Target, chitooligosaccharide deacetylase from Neorhizobium galegae: MKNLNIIDSVDVDAGADDPCVYLTFDDGPNPFCTPHILDVLAQHAVSATFFVIGANAEVHPGLVQRIVSEGHGVANHTMTHPDLATCSRPQVEREIDEANRAIISACPGASIRHIRAPYGKWTEEALVKSASLGLAPVHWSVDPRDWSCPGVDAIVDRVLAAAKPGSIVLLHEDGPPGAADPTKLPTLRDQTLAAISAIIKSLRSRGLTIRSLP

Starting minibinder, 73 residues: SRYGMTQEEEDELLFALFLRRIHMYLEAGGISDEAAFEMFEAQAEINKFSPEVKDRFAARLRAFLRDWRRRNQ

Folding the sequences together gives this model.
Amino acid sequence: MKNLNIIDSVDVDAGADDPCVYLTFDDGPNPFCTPHILDVLAQHAVSATFFVIGANAEVHPGLVQRIVSEGHGVANHTMTHPDLATCSRPQVEREIDEANRAIISACPGASIRHIRAPYGKWTEEALVKSASLGLAPVHWSVDPRDWSCPGVDAIVDRVLAAAKPGSIVLLHEDGPPGAADPTKLPTLRDQTLAAISAIIKSLRSRGLTIRSLP
Amino acid sequence: SRYGMTQEEEDELLFALFLRRIHMYLEAGGISDEAAFEMFEAQAEINKFSPEVKDRFAARLRAFLRDWRRRNQ
């Protein structure tokens, strides 16, 4: 059986000078949440990784440019965020290829090194295609379920309860395409937005550095 | 809260984000007062604003919309 190298944490040597955690944001960019997240990250002088949906990158190329120019990672989250297990091989390949092309079209100098599957649902086809493009498949090790709107303190609590050196923290800045009532979707992530500064400060008080994925 | 913000400060931050979102919609082609208050009701429910806080923020939203429309007649 093949050994699948889906990354859910980053290996950190014991006693390392600079133990890191990795904040990651799925489903962007969008004109409300992405600028706020970038401003908060800049205020704290930290970098993160944005797993962007290709369709959103196509519509908001200036936000992709901001992510890259402000020192963050930009990464592939497929073109339309389908459940890849329901896709044929050609559909999987198009979803991944088109998302890369959308990101590069938005920002020709971007270096795309990571991919996260929608819903965390990998297929052999998606892994093979990712490898052919040099994309490291990423999962997560810390999931506060921010999308469920548990409250700002609950989001922070859940991150701090699980985070340790090498942790990959899953956060969201949008909902997937075709999600519920669009009048409610833009506000569903406001708890996440309100939590970021507290997450950063609390992780730093534990001696952890926050960086983009290597 | 446990992370350096009182409940009042957290509520204020969430409402400030909401107002920035409403302002963005007004700039982008408009939103009716009715739709803005529907969105506010949803935010108040999701974030569990107390009745007192909800009343205060509703009054502020009303004033915000009135002032924006006066300036953009």

The site combines hydrophobic patches with acidic side chains. The binder's N-terminal loop lies against the target helix carrying Asp153 and Asp157. Binder helix 1 runs from target Val152 past Asp190 to Phe32, while helix 2 reaches target Cys149 and Gln191. Nothing here is measured: all structures and effects on binding are computed predictions.

## Round 1: Leu17Lys and Arg21Tyr

Both swaps fall in helix 1. Leu17 rests on target Phe32, His36, Asp190 and Leu193, while Arg21 touches target Phe32, Pro186 and Thr187 and forms a salt bridge with Asp190.

With these swaps, the binder is predicted to bind far less tightly, so the starting design remains the template, the best design so far. No reliable bound structure emerges. Burying a lysine's charge in place of leucine could be costly, but this round cannot separate the swaps.

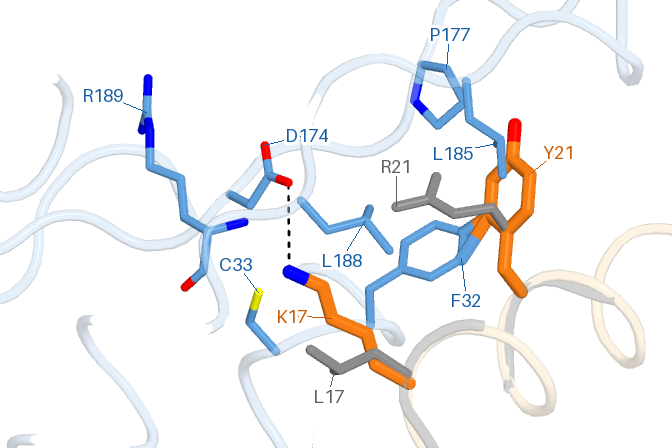
Leu17Lys and Arg21Tyr near target Phe32 and Leu188, with the old binder overlaid on the new pose (old side chains gray, new ones orange, target residues blue). In every panel, a dashed line is a polar contact in that particular model; only those that persist from model to model count as bonds in the text.

## Round 2: Leu14Ser

Leu14, in helix 1, sits against target Val152 and Asp190. As a result of Leu14Ser, predicted affinity is lost, and the template stays. The binder's placement becomes uncertain. Serine is probably too small and polar to cover the target's valine.

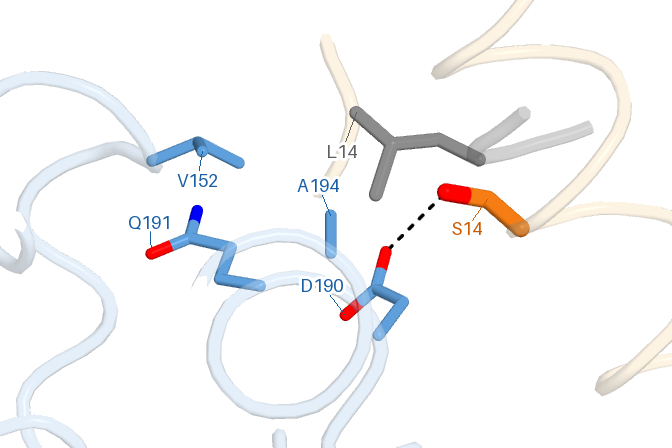
Leu14Ser beside target Val152, Asp190, Gln191 and Ala194.

## Round 3: Tyr3His and Gly29Tyr

Tyr3, in the N-terminal loop, lies across target Asp153, Val156, Asp157 and Leu160 and hydrogen-bonds to Asp157. Gly29, in the loop after helix 1, has no lasting target contact.

If both swaps are introduced, the computed verdict is essentially no change, and neither is kept. His3 retains the hydrogen bond but no longer reaches target Leu160, and Tyr29 finds no steady partner. New contacts elsewhere, including a salt bridge from binder Arg21 to target Asp174, may compensate.

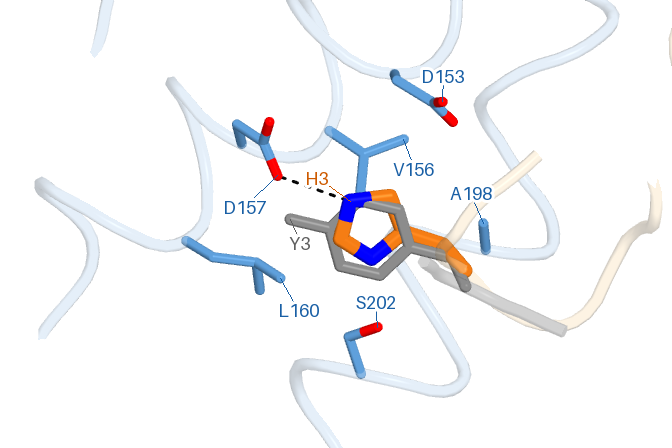
Tyr3His against target Asp153, Val156, Asp157 and Leu160.

## Round 4: Leu13Ala and Arg20Glu

In helix 1, Leu13 covers target Ala194 and Arg20 only grazes target Phe32. Modelled engagement of the target by this variant wanes, and the template stands.

Glu20 meets target Phe32 and hydrogen-bonds to target His36, but Ala13 loses touch with the target. The lost hydrophobic cover may outweigh the new bond, or another carboxylate may be unwelcome at an acidic site.

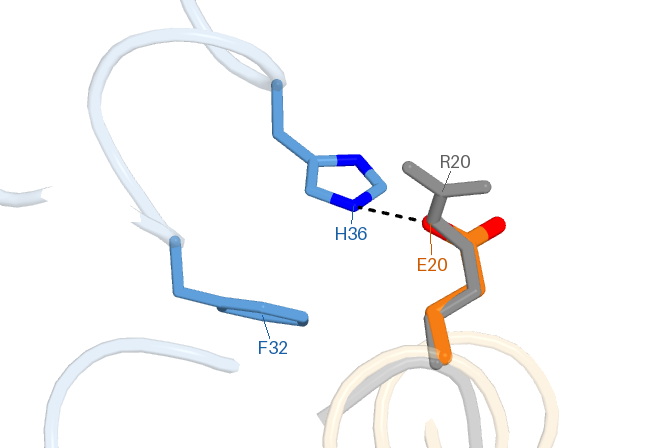
Arg20Glu next to target Phe32 and His36.

## Round 5: Tyr3His

This time Tyr3, which spans the target helix from Asp153 to Leu160, changes alone. If the swap goes ahead, the template is expected to be the better binder, so tyrosine stays.

His3 again keeps the bond to target Asp157 and gives up Leu160, suggesting that the larger ring's reach matters. The contrast with round 3 hints that Gly29Tyr offsets the loss there, though no direct contact of Tyr29 explains how.

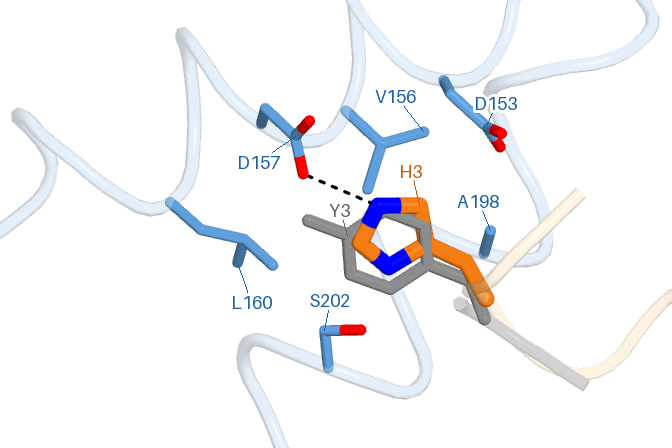
Tyr3His with target Val156, Asp157, Leu160 and Ala198.

## Round 6: Tyr3Arg and Thr6Ser

Both positions are in the N-terminal loop, where Tyr3 covers target Val156 and Leu160 and Thr6 has no stable contact. In the model, the swaps render the binder much less sticky toward the target, and they are dropped.

The binder cannot be placed with confidence. Arginine might seem suited to the nearby aspartates, but it probably replaces a ring poorly on hydrophobic surface. A contribution from Thr6Ser cannot be excluded.

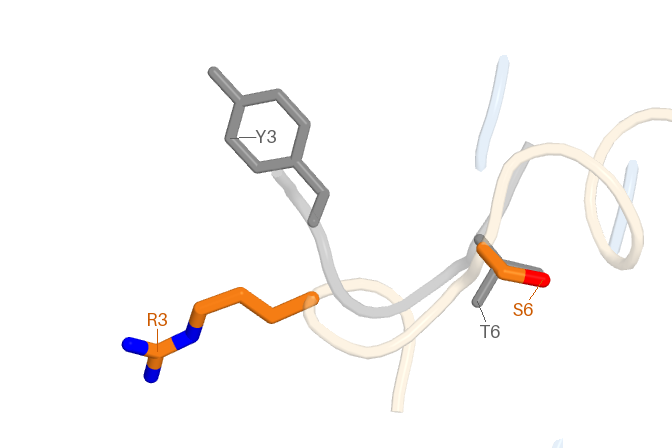
Tyr3Arg and Thr6Ser, with the old binder overlaid on the new pose and no target residue near enough to draw.

## Round 7: Ala28Gln and Glu45Lys

Neither Ala28 in helix 1 nor Glu45 in helix 2 holds a contact with the target. With these swaps, the binder is predicted to bind about as tightly, and the template is unchanged. Gln28 just brushes target Pro31 and Lys45 stays unengaged, so both seem too peripheral to matter much.

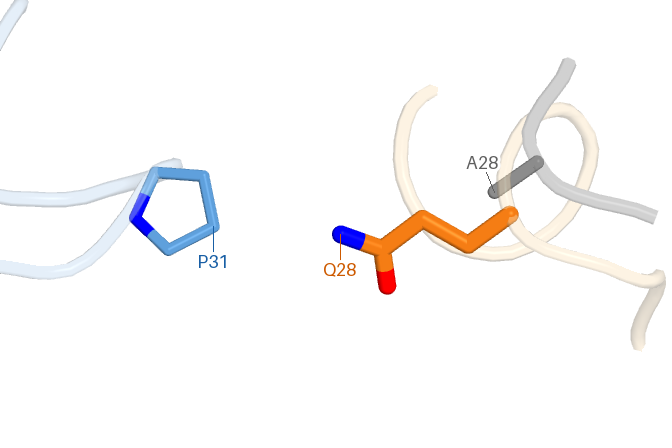
Ala28Gln near target Pro31.

## Round 8: Tyr3Arg and Met24Tyr

These swaps sit at opposite ends of the interface: Tyr3 on the target's Asp157 helix, and Met24, in helix 1, on target Pro31 and Phe32. As a result of the pair, much predicted affinity is lost, and neither is kept.

There is no dependable complex to inspect. Both variants carrying Tyr3Arg fare badly, which casts suspicion on it and leaves the effect of Met24Tyr unknown.

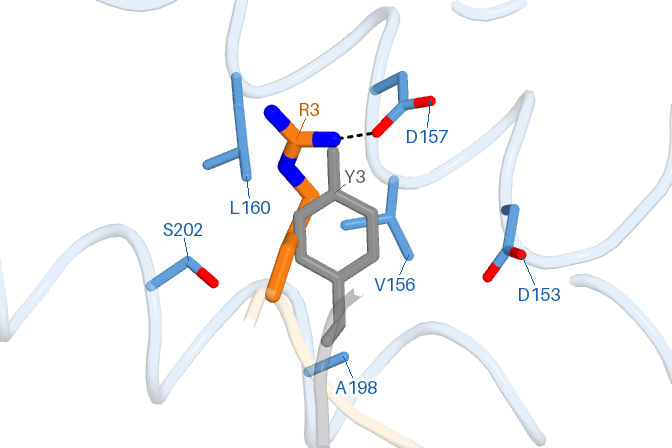
Tyr3Arg beside target Asp153, Val156, Asp157 and Leu160.

## Round 9: Arg2Lys and Gln43Arg

Arg2, in the N-terminal loop, forms a salt bridge with target Asp157. Gln43, in helix 2, hardly reaches target Asp190. If both swaps are introduced, the computed verdict is a large improvement, and this variant becomes the template.

Lys2 preserves its salt bridge, while Arg43 makes a new one with target Asp190 and leans on target Leu188. Binder Asn47 also gains a hydrogen bond to that aspartate. A longer, positive side chain at 43 is the likelier cause, although it is not tested alone.

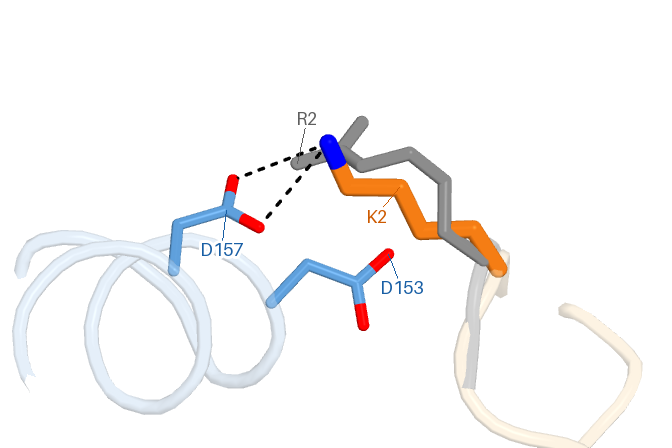
Arg2Lys facing target Asp153 and Asp157.

## Round 10: Leu13Tyr and Leu17Tyr

Along helix 1, Leu13 meets target Ala194, and Leu17 fits against target His36, Asp190 and Leu193. Modelled engagement by the double tyrosine variant wanes sharply, so both leucines stay. No convincing binding arrangement is found. The rings may be too bulky to let the helix settle.

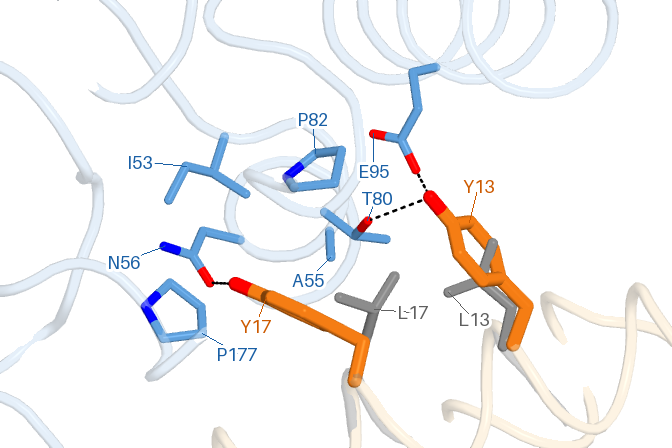
Leu13Tyr and Leu17Tyr, with the old binder overlaid on the new pose, near target Ile53, Asn56 and Pro82.

## Round 11: Arg21Tyr and Lys54Ala

In the current template, Arg21 touches target Phe32 and Leu188 and hydrogen-bonds to the Thr187 backbone, with no salt bridge to Asp190. Lys54, in helix 3, has no steady target contact. If the swaps go ahead, the template is expected to be outperformed, and both are carried forward.

Tyr21 lies against target Phe32 and Leu188 and bonds to the Pro186 backbone, while Ala54 remains unengaged. An aromatic ring plausibly suits this patch, especially with binder Arg43 now pairing with target Asp190, though Lys54Ala may contribute. The loss in round 1 may therefore reflect Leu17Lys or the absence of Arg43.

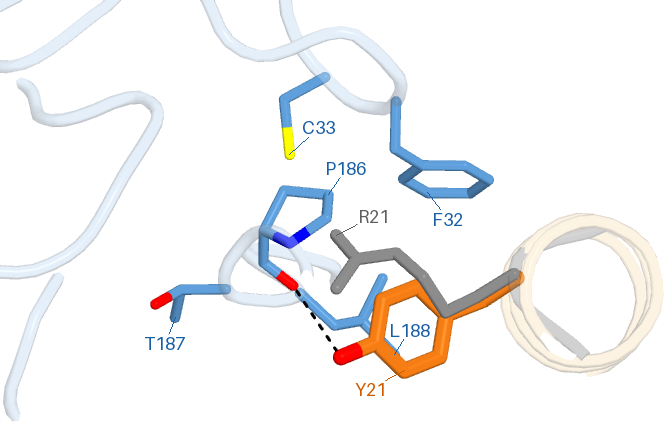
Arg21Tyr among target Phe32, Pro186, Thr187 and Leu188.

## Round 12: Leu17Trp and Tyr21Asn

Leu17 contacts target His36, Asp190 and Leu193, and one turn along, Tyr21 contacts target Phe32 and Leu188. In the model, these swaps leave the binder far less sticky, and the template holds.

Trp17 loses target Asp190. Asn21 touches target Phe32 and bonds to its backbone, but loses Leu188 and the Pro186 bond. Binder Leu14 also leaves target Val152. Excess bulk at 17, too little at 21, or both could be responsible.

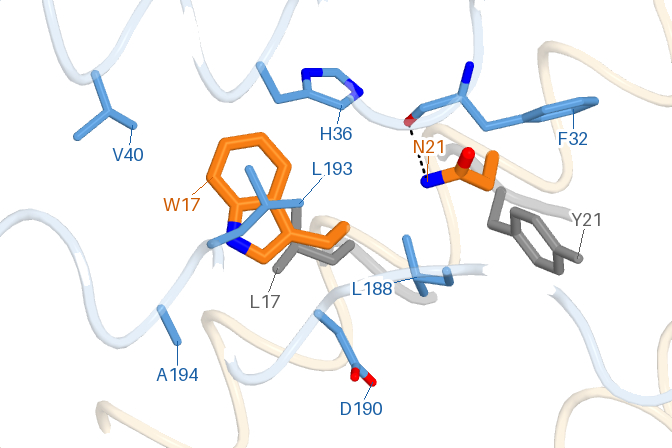
Leu17Trp and Tyr21Asn with target Phe32, His36, Leu188 and Leu193.

## Round 13: Tyr25Leu

Tyr25, late in helix 1, rests on target Leu185. With Tyr25Leu, the binder is predicted to bind more tightly, and the swap joins the template.

Leu25 keeps the same partner, while binder Met24 shifts from target Pro186 to Pro31. A compact aliphatic side chain may fit the target's leucine better, though the contacts change too little to be sure.

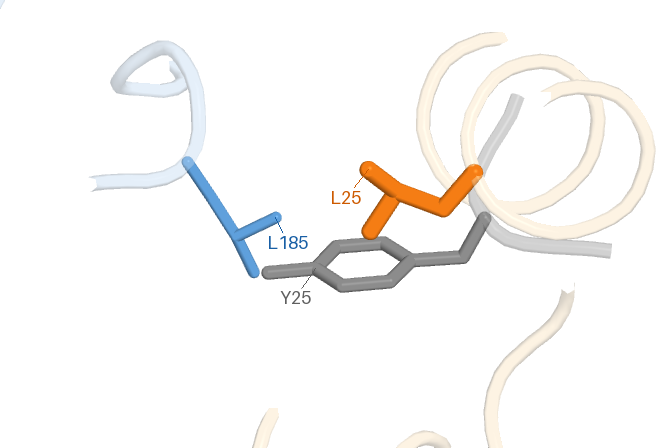
Tyr25Leu against target Leu185.

## Round 14: Tyr21Arg and Arg43Tyr

Ring and charge trade places. Tyr21 lies on target Phe32 and Leu188, and Arg43 touches target Leu188 and pairs with Asp190. As a result of the exchange, predicted affinity falls steeply, and the template is retained.

Arg21 takes over the salt bridge and Tyr43 hydrogen-bonds to target Asp190, but neither covers Leu188. The bridge alone seems insufficient, and the packing around it probably matters too.

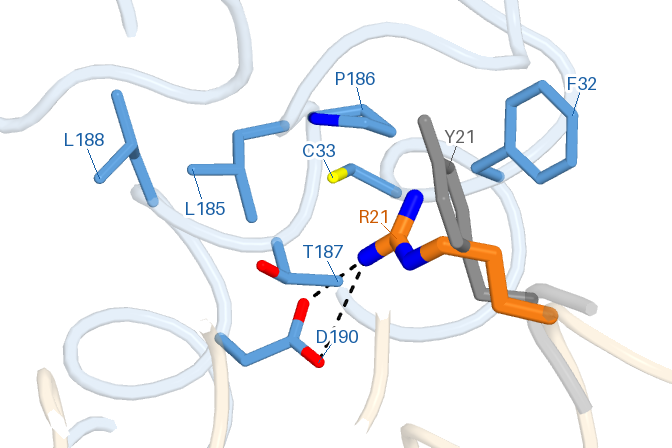
Tyr21Arg near target Phe32, Pro186, Leu188 and Asp190.

## Round 15: Met5Gly and Ile46Tyr

Met5, in the N-terminal loop, skims target Ala194, and Ile46, in helix 2, sits on target Cys149. If both swaps are introduced, the computed verdict is little or no change, and neither is adopted.

Gly5 has no steady contact. Tyr46 stays on target Cys149 and adds a backbone hydrogen bond to Gln191, while binder Arg43 slips off target Leu188. Small gains and losses may cancel.

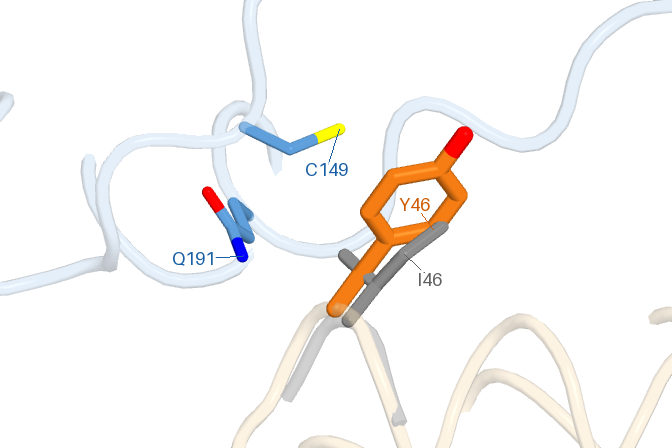
Ile46Tyr beside target Cys149 and Gln191.

## The resulting design

The best design overall comes from round 13: SKYGMTQEEEDELLFALFLRYIHMLLEAGGISDEAAFEMFEARAEINKFSPEVADRFAARLRAFLRDWRRRNQ

It carries Arg2Lys, Arg21Tyr, Tyr25Leu, Gln43Arg and Lys54Ala. Its interface is modelled with confidence, and it is predicted to bind far better than the starting design.

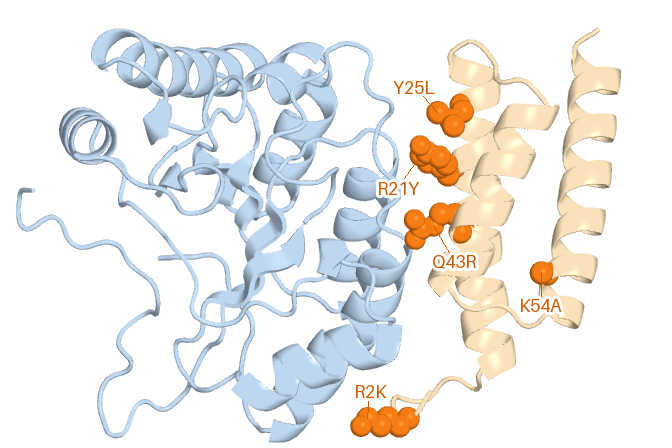
The whole final complex, with the target pale blue, the binder pale orange and side chains that differ from the start as orange spheres.

## What the target wants

The predictions favor a hydrophobic face on binder helix 1: leucines at 13, 14 and 17 against target Ala194, Val152 and Leu193, tyrosine at 21 against target Phe32 and Leu188, and leucine at 25 on target Leu185. Around that face, they favor positive side chains at 2 and 43, paired with target Asp157 and Asp190, and a tyrosine at 3 that both bonds to target Asp157 and reaches Leu160.

They disfavor serine at 14 and, on its own, histidine at 3. On the weaker evidence of paired swaps, they also disfavor arginine at 3, shrinking or enlarging Leu13, charge or bulk at 17, asparagine at 21, and exchanging Tyr21 with Arg43.